The target was a stretch of 7-alpha-hydroxysteroid dehydrogenase, a bile acid-oxidizing enzyme from Enterobacteriaceae. Its site combined an N-terminal loop, a beta strand and neighbouring helices.

Target sequence: MFNSDNLRLDGKCAIITGAGAGIGKEIAITFATAGASVVVSDINADAANHVVDEIQQLGGQAFACRCDITSEQETLCTGRLCRQ

Starting nanobody (VHH): EVQLVESGGGLVKPGGSLRLSCAASGFTSSPIVEFWFRQAPGKEREFVSAIYEHGSTNYADSVKGRFTISRDNAKNSLYLQMNSLRAEDTAVYYCVTVLESGGILTQYWGQGTLVTVSS

Modelled complex:
């Protein structure tokens, strides 16, 4: 269990791969509660969107990206979402 | 390019000790946070320990008092000292580093090192 009290990320953006489930989801939620904007990257678009919804309900900021982590094009897309 | 290489896994008897290492290269900044995670056969990955940029640490309840996370910034290395090992500690252990560049946080994972605790 992560403790966001030791981590302040205001004004930063985190790109989390595999973030639709499991530990990736836990990292995404923890970073969002620490103040980061989070790009939730997962090949499963529905899972990514559900995590984004959960983060937004907690008052955080998140964006979903369906990404095949083997694709350079999708890696560039996640960087662009952080700069929005 | 950022690379993480774990080492130090192996076969050990219950009650024994191991020290895992994670050698890092390609860092352009100090890590924001570093983790150890583990995955036992047939189970989901779980949190083991974290060390934060300012040096504070956090541990899963199942390993508190037995495991110690540490970092050598001069060597860009992360360590996990595991004492009083139990069969339930058998898992592949992964190091994870989170780096910041231009306001963007990116996580990097090692390939994992297997720890087997068996009598």

Residues are numbered sequentially along each chain, not by an antibody scheme. All structures and outcomes here were computed, and none was checked by experiment.

Initially, the binder's CDR3 paired with the target strand, CDR2 met the N-terminal loop, and CDR1 and framework residues touched hydrophobic side chains. Each candidate was made from, and compared with, the incumbent, the best design so far.

Changing glutamine 107 to aspartate in CDR3 was predicted to impair binding severely. Glutamine had hydrogen-bonded to target Thr17, including its backbone, whereas this candidate could not be placed reliably. Aspartate is shorter, charged and lacks a side-chain hydrogen-bond donor, any of which might have mattered.

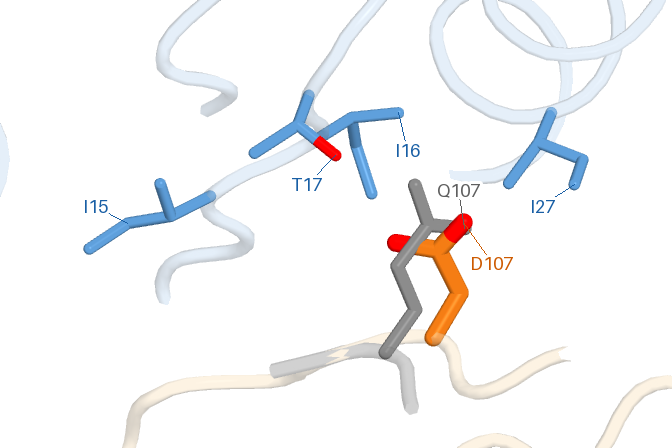
Glutamine 107 (gray) to aspartate (orange), with target Ile15, Ile16, Thr17 and Ile27 in blue. These views use one predicted model apiece and draw its polar contacts as dashes; the description keeps to bonds found in a majority of the models.

Glutamine 107 to asparagine ranked lower, and its pose was uncertain. Asparagine keeps the amide but is one methylene shorter, which suggested that bonding to target Thr17 depended on reach as well as chemistry.

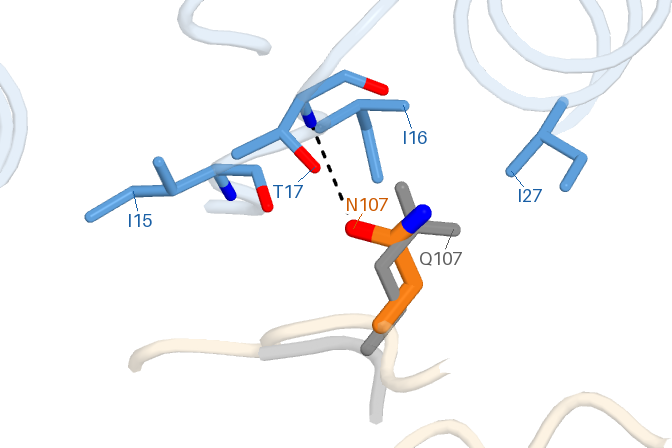
Glutamine 107 to asparagine, beside target Ile16 and Thr17.

Glycine 103 to serine in CDR3 left the ranking essentially unchanged. The main-chain hydrogen bond to target Cys13 survived, while binder Glu100 and Trp109 gained contacts with target Lys12 and Ile23, respectively. A small side chain seemed tolerable, but the starting design remained the incumbent.

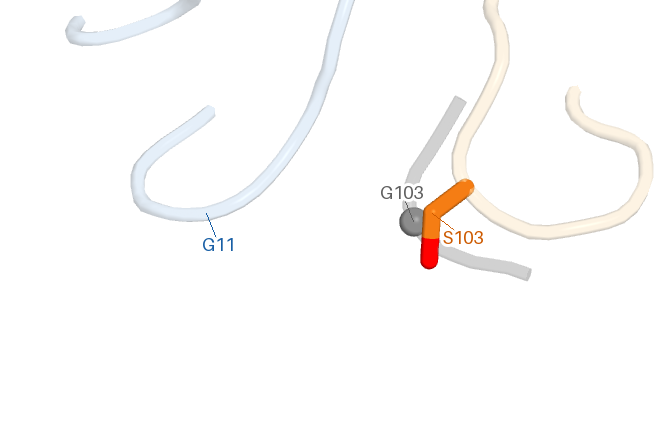
Glycine 103 to serine, near target Gly11.

Together, glycine 103 to valine and leucine 105 to serine were expected to hurt greatly, and no dependable pose emerged. Binder Leu105 had nestled among target Leu9, Lys12, Cys13, Ala14 and Phe31, its backbone pairing with Cys13 and Ile15. Small, polar serine probably suited that pocket poorly, but the two effects could not be separated.

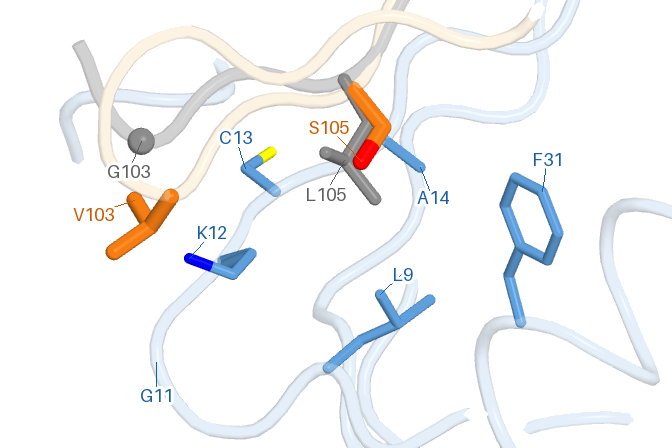
Leucine 105 to serine and glycine 103 to valine, overlaid on the earlier pose with target Leu9, Cys13 and Phe31.

Tyrosine 52 to leucine in CDR2, with valine 98 to isoleucine in CDR3, was predicted to improve binding, and both were carried forward. Tyrosine had rested against target Asn6 and Leu7, whereas leucine met Phe2; isoleucine kept valine's contact with target Phe31. Binder Ala50 also gained contact with target Phe2, and binder Asn58 with target Asn3. Better hydrophobic fit was plausible, though neither substitution could be credited alone.

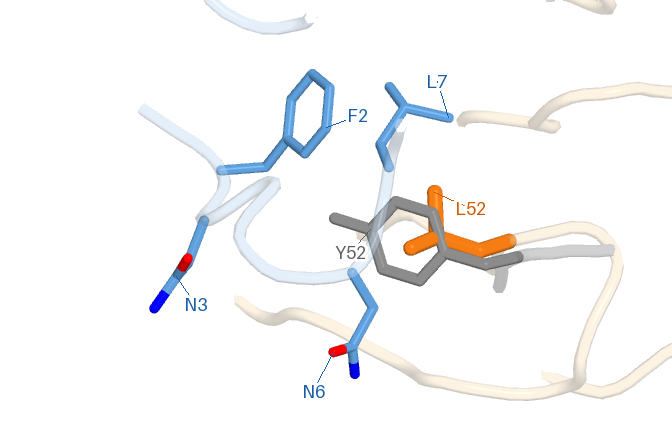
Tyrosine 52 to leucine, with target Phe2, Asn3, Asn6 and Leu7.

Valine 33 to phenylalanine in CDR1 ranked far lower. Valine had touched target Phe31, and the candidate's placement was unresolved. Both side chains are hydrophobic, so the ring's bulk was the likelier problem.

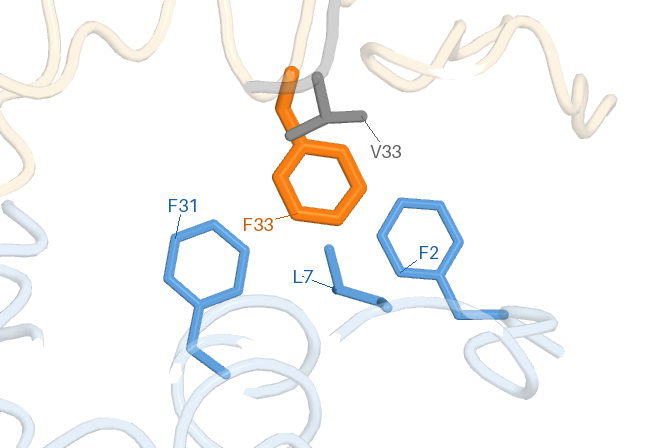
Valine 33 to phenylalanine, among target Phe2, Leu7 and Phe31.

Alanine 50 to glycine in CDR2 was expected to help, and this candidate became the incumbent. Removing the methyl group left only a glancing contact with target Phe2. Binder Asn58 moved its hydrogen bond from the backbone of target Asn3 to that of Met1, and binder Phe35 lost target Ile27. These shifts did not clearly explain the gain.

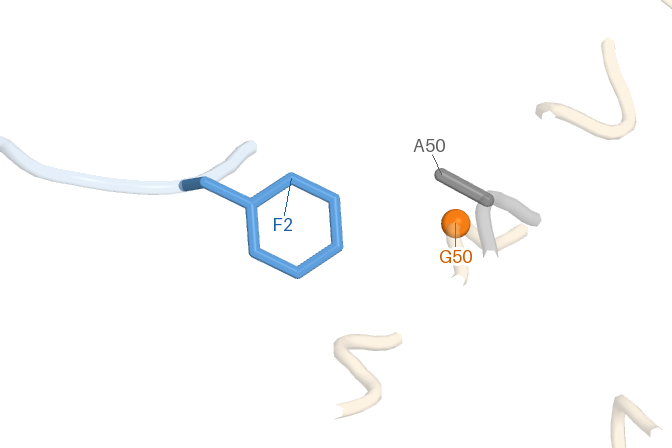
Alanine 50 to glycine, beside target Phe2.

With glutamine 107 changed to tyrosine, binding was predicted to weaken sharply. Glutamine had lain against target Ile16 while hydrogen-bonding to Thr17, and the candidate yielded no trustworthy arrangement. A rigid ring presumably could not reproduce the flexible amide's geometry.

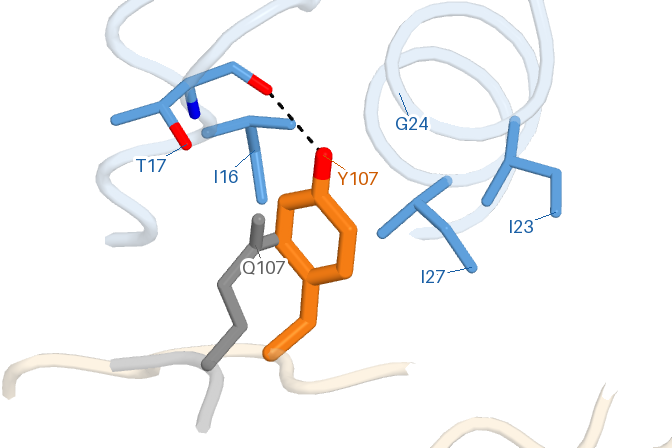
Glutamine 107 to tyrosine, with target Ile16, Thr17, Ile23 and Ile27.

Glycine 50 to valine ranked higher and was kept. Valine packed against target Phe2, which glycine had only grazed. Binder Phe35 traded target Phe2 for Phe31, and binder Asn58 also left Phe2. Hydrophobic contact may have contributed, but because glycine had outranked alanine, size alone could not explain this position; how the neighbours settled probably mattered too.

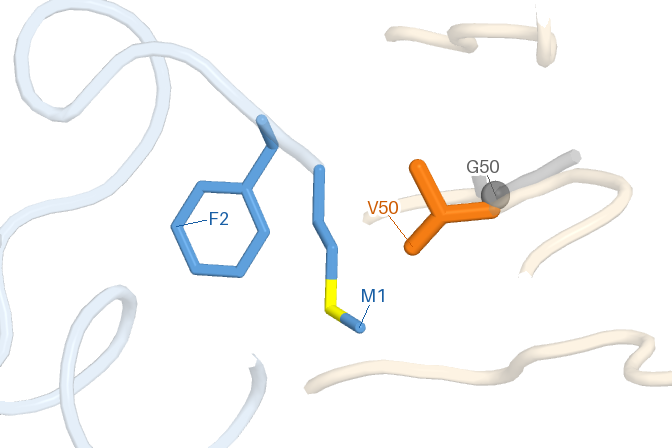
Glycine 50 to valine, beside target Met1 and Phe2.

Leucine 105 to glycine was predicted to impair binding greatly, leaving the complex poorly defined. Glycine could in principle still pair with the target strand, but offered nothing to fill the space by target Leu9, Ala14 and Phe31. This implied that the leucine side chain itself served as an anchor.

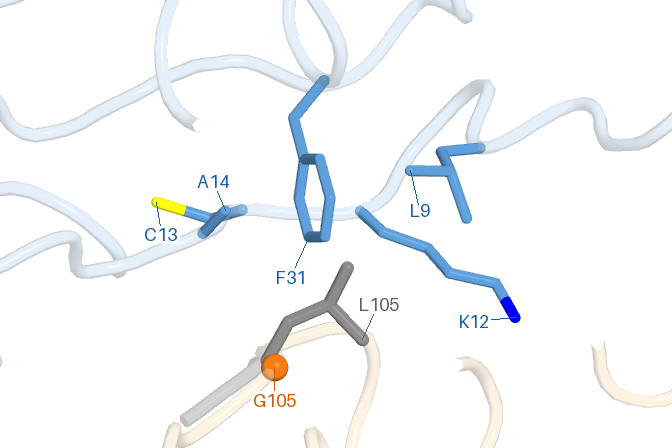
Leucine 105 to glycine, overlaid on the earlier pose with target Leu9, Ala14 and Phe31.

The substitution of asparagine 58 to arginine in CDR2 ranked far below the incumbent. Asparagine had hydrogen-bonded to the backbone of target Met1, and the candidate had no reliable pose. A long, positive side chain may have been hard to accommodate so near the target's N-terminus.

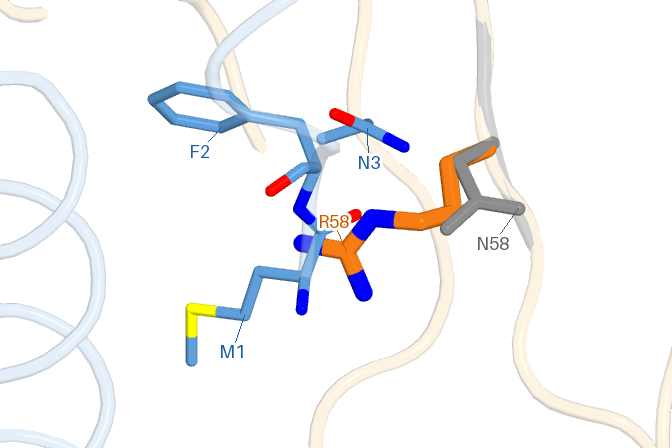
Asparagine 58 to arginine, overlaid on the earlier pose with target Met1, Phe2 and Asn3.

Glycine 103 to tyrosine was expected to hurt badly. The backbone bond to target Cys13 persisted, but binder Ile104 lost target Cys82, and binder Gln107 lost a hydrogen bond to target Thr17. Making room for the ring apparently disturbed contacts further along CDR3.

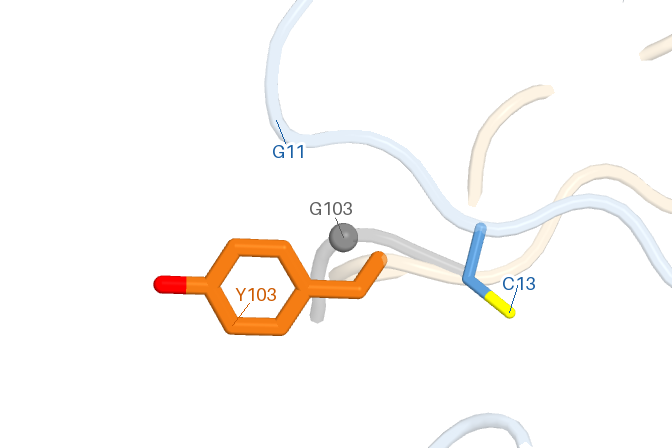
Glycine 103 to tyrosine, near target Gly11 and Cys13.

A candidate combining histidine 54 to threonine in CDR2 with glutamine 107 to leucine ranked much lower. Histidine had touched target Asn6 and bonded to its backbone, whereas threonine made no lasting contact. Leucine met target Ile27 in place of Ile16 and Thr17. Binder Phe35 and Phe47 gained target Phe2, while binder Val33 lost target Phe2 and Phe31. Both substitutions removed hydrogen bonding, so either could have been responsible.

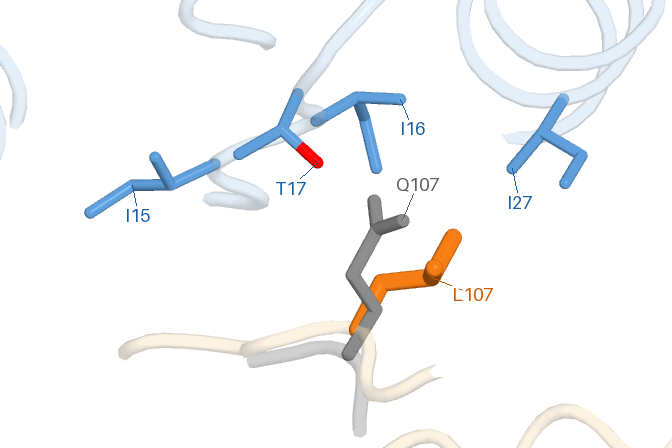
Glutamine 107 to leucine, with target Ile16, Thr17 and Ile27.

Changing leucine 105 to tryptophan was predicted to weaken binding drastically, and the binder's position became uncertain. The pocket between the target strand and Phe31 probably could not hold an indole. Taken with the glycine result, this pointed to a preference for intermediate size.

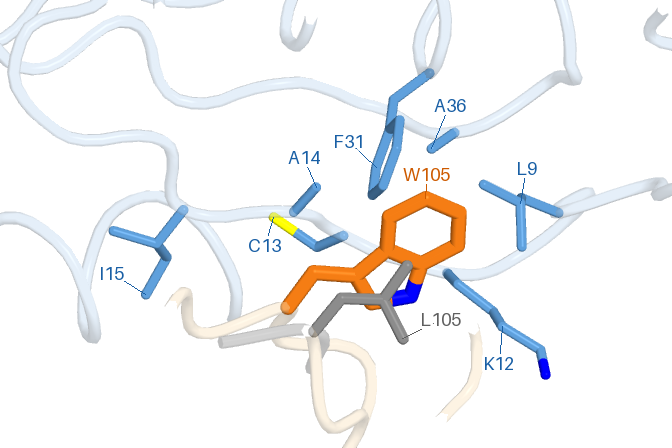
Leucine 105 to tryptophan, overlaid on the earlier pose with target Leu9, Ala14, Phe31 and Ala36.

Glycine 103 to phenylalanine ranked far lower. Without a dependable pose, the fate of the bond to target Cys13 was unknown. Since tyrosine had fared similarly and serine had been tolerated, bulk seemed the common difficulty.

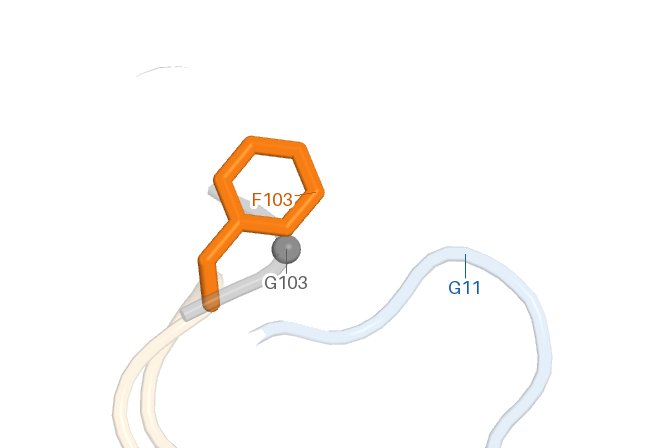
Glycine 103 to phenylalanine, near target Gly11.

Isoleucine 32 to valine in CDR1, paired with asparagine 58 to aspartate, was expected to hurt severely. Isoleucine had packed against target Leu7, while the shorter valine only brushed Leu7 and Leu9. Aspartate bonded to the backbone of target Asn3 instead of Met1 and touched Phe2, and binder Val33 and Phe35 changed partners. Looser packing or the new charge might have been the cause, but neither was isolated.

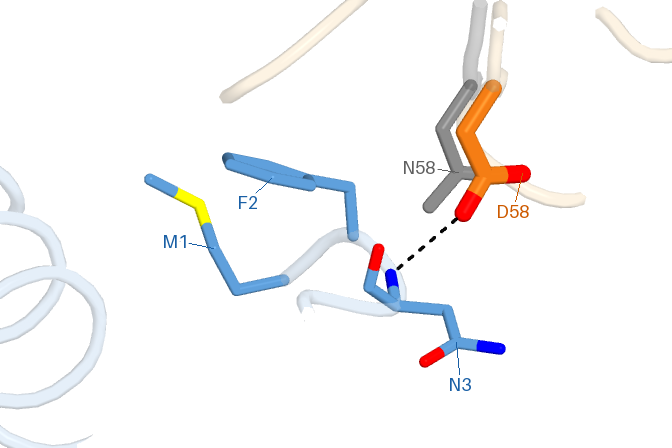
Asparagine 58 to aspartate, with target Met1, Phe2 and Asn3.

The best design overall carried tyrosine 52 to leucine, valine 98 to isoleucine and alanine 50 to valine, reached by way of glycine. It ranked far higher than the start, and its interface was modelled with confidence.

Final sequence: EVQLVESGGGLVKPGGSLRLSCAASGFTSSPIVEFWFRQAPGKEREFVSVILEHGSTNYADSVKGRFTISRDNAKNSLYLQMNSLRAEDTAVYYCVTILESGGILTQYWGQGTLVTVSS

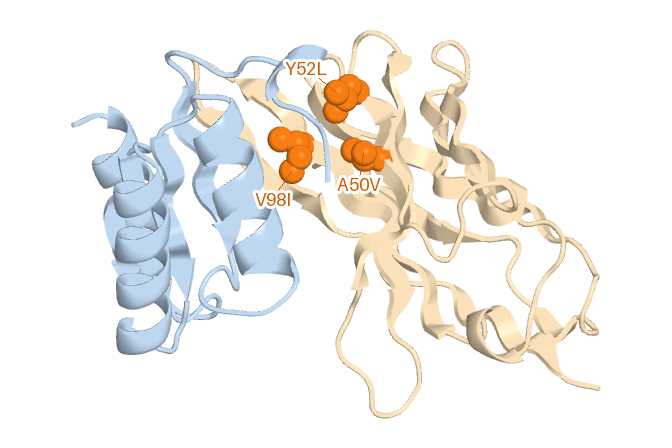
The final complex, with the target pale blue, the binder pale orange and side chains that differ from the start as orange spheres.

Against this target, the predictions favored a CDR3 paired backbone to backbone with target Cys13 and Ile15. That pairing fared best with a small residue at binder position 103, leucine at 105 to fill the adjoining pocket, and glutamine at 107 to reach target Thr17. They also favored aliphatic side chains around target Phe2 and Phe31: valine at binder positions 33 and 50, and Leu52 with Ile98, tested only together. Binder Phe35, Phe37 and Phe47 added packing but were never varied. Along the target's N-terminal loop, binder Asn58 and His54 supplied hydrogen bonds and Ile32 supplied packing, although only Asn58 was changed alone.

The predictions disfavored aromatic rings at binder positions 33, 103, 105 and 107, removal of the side chain at 105, a shorter side chain at 107, and arginine at 58.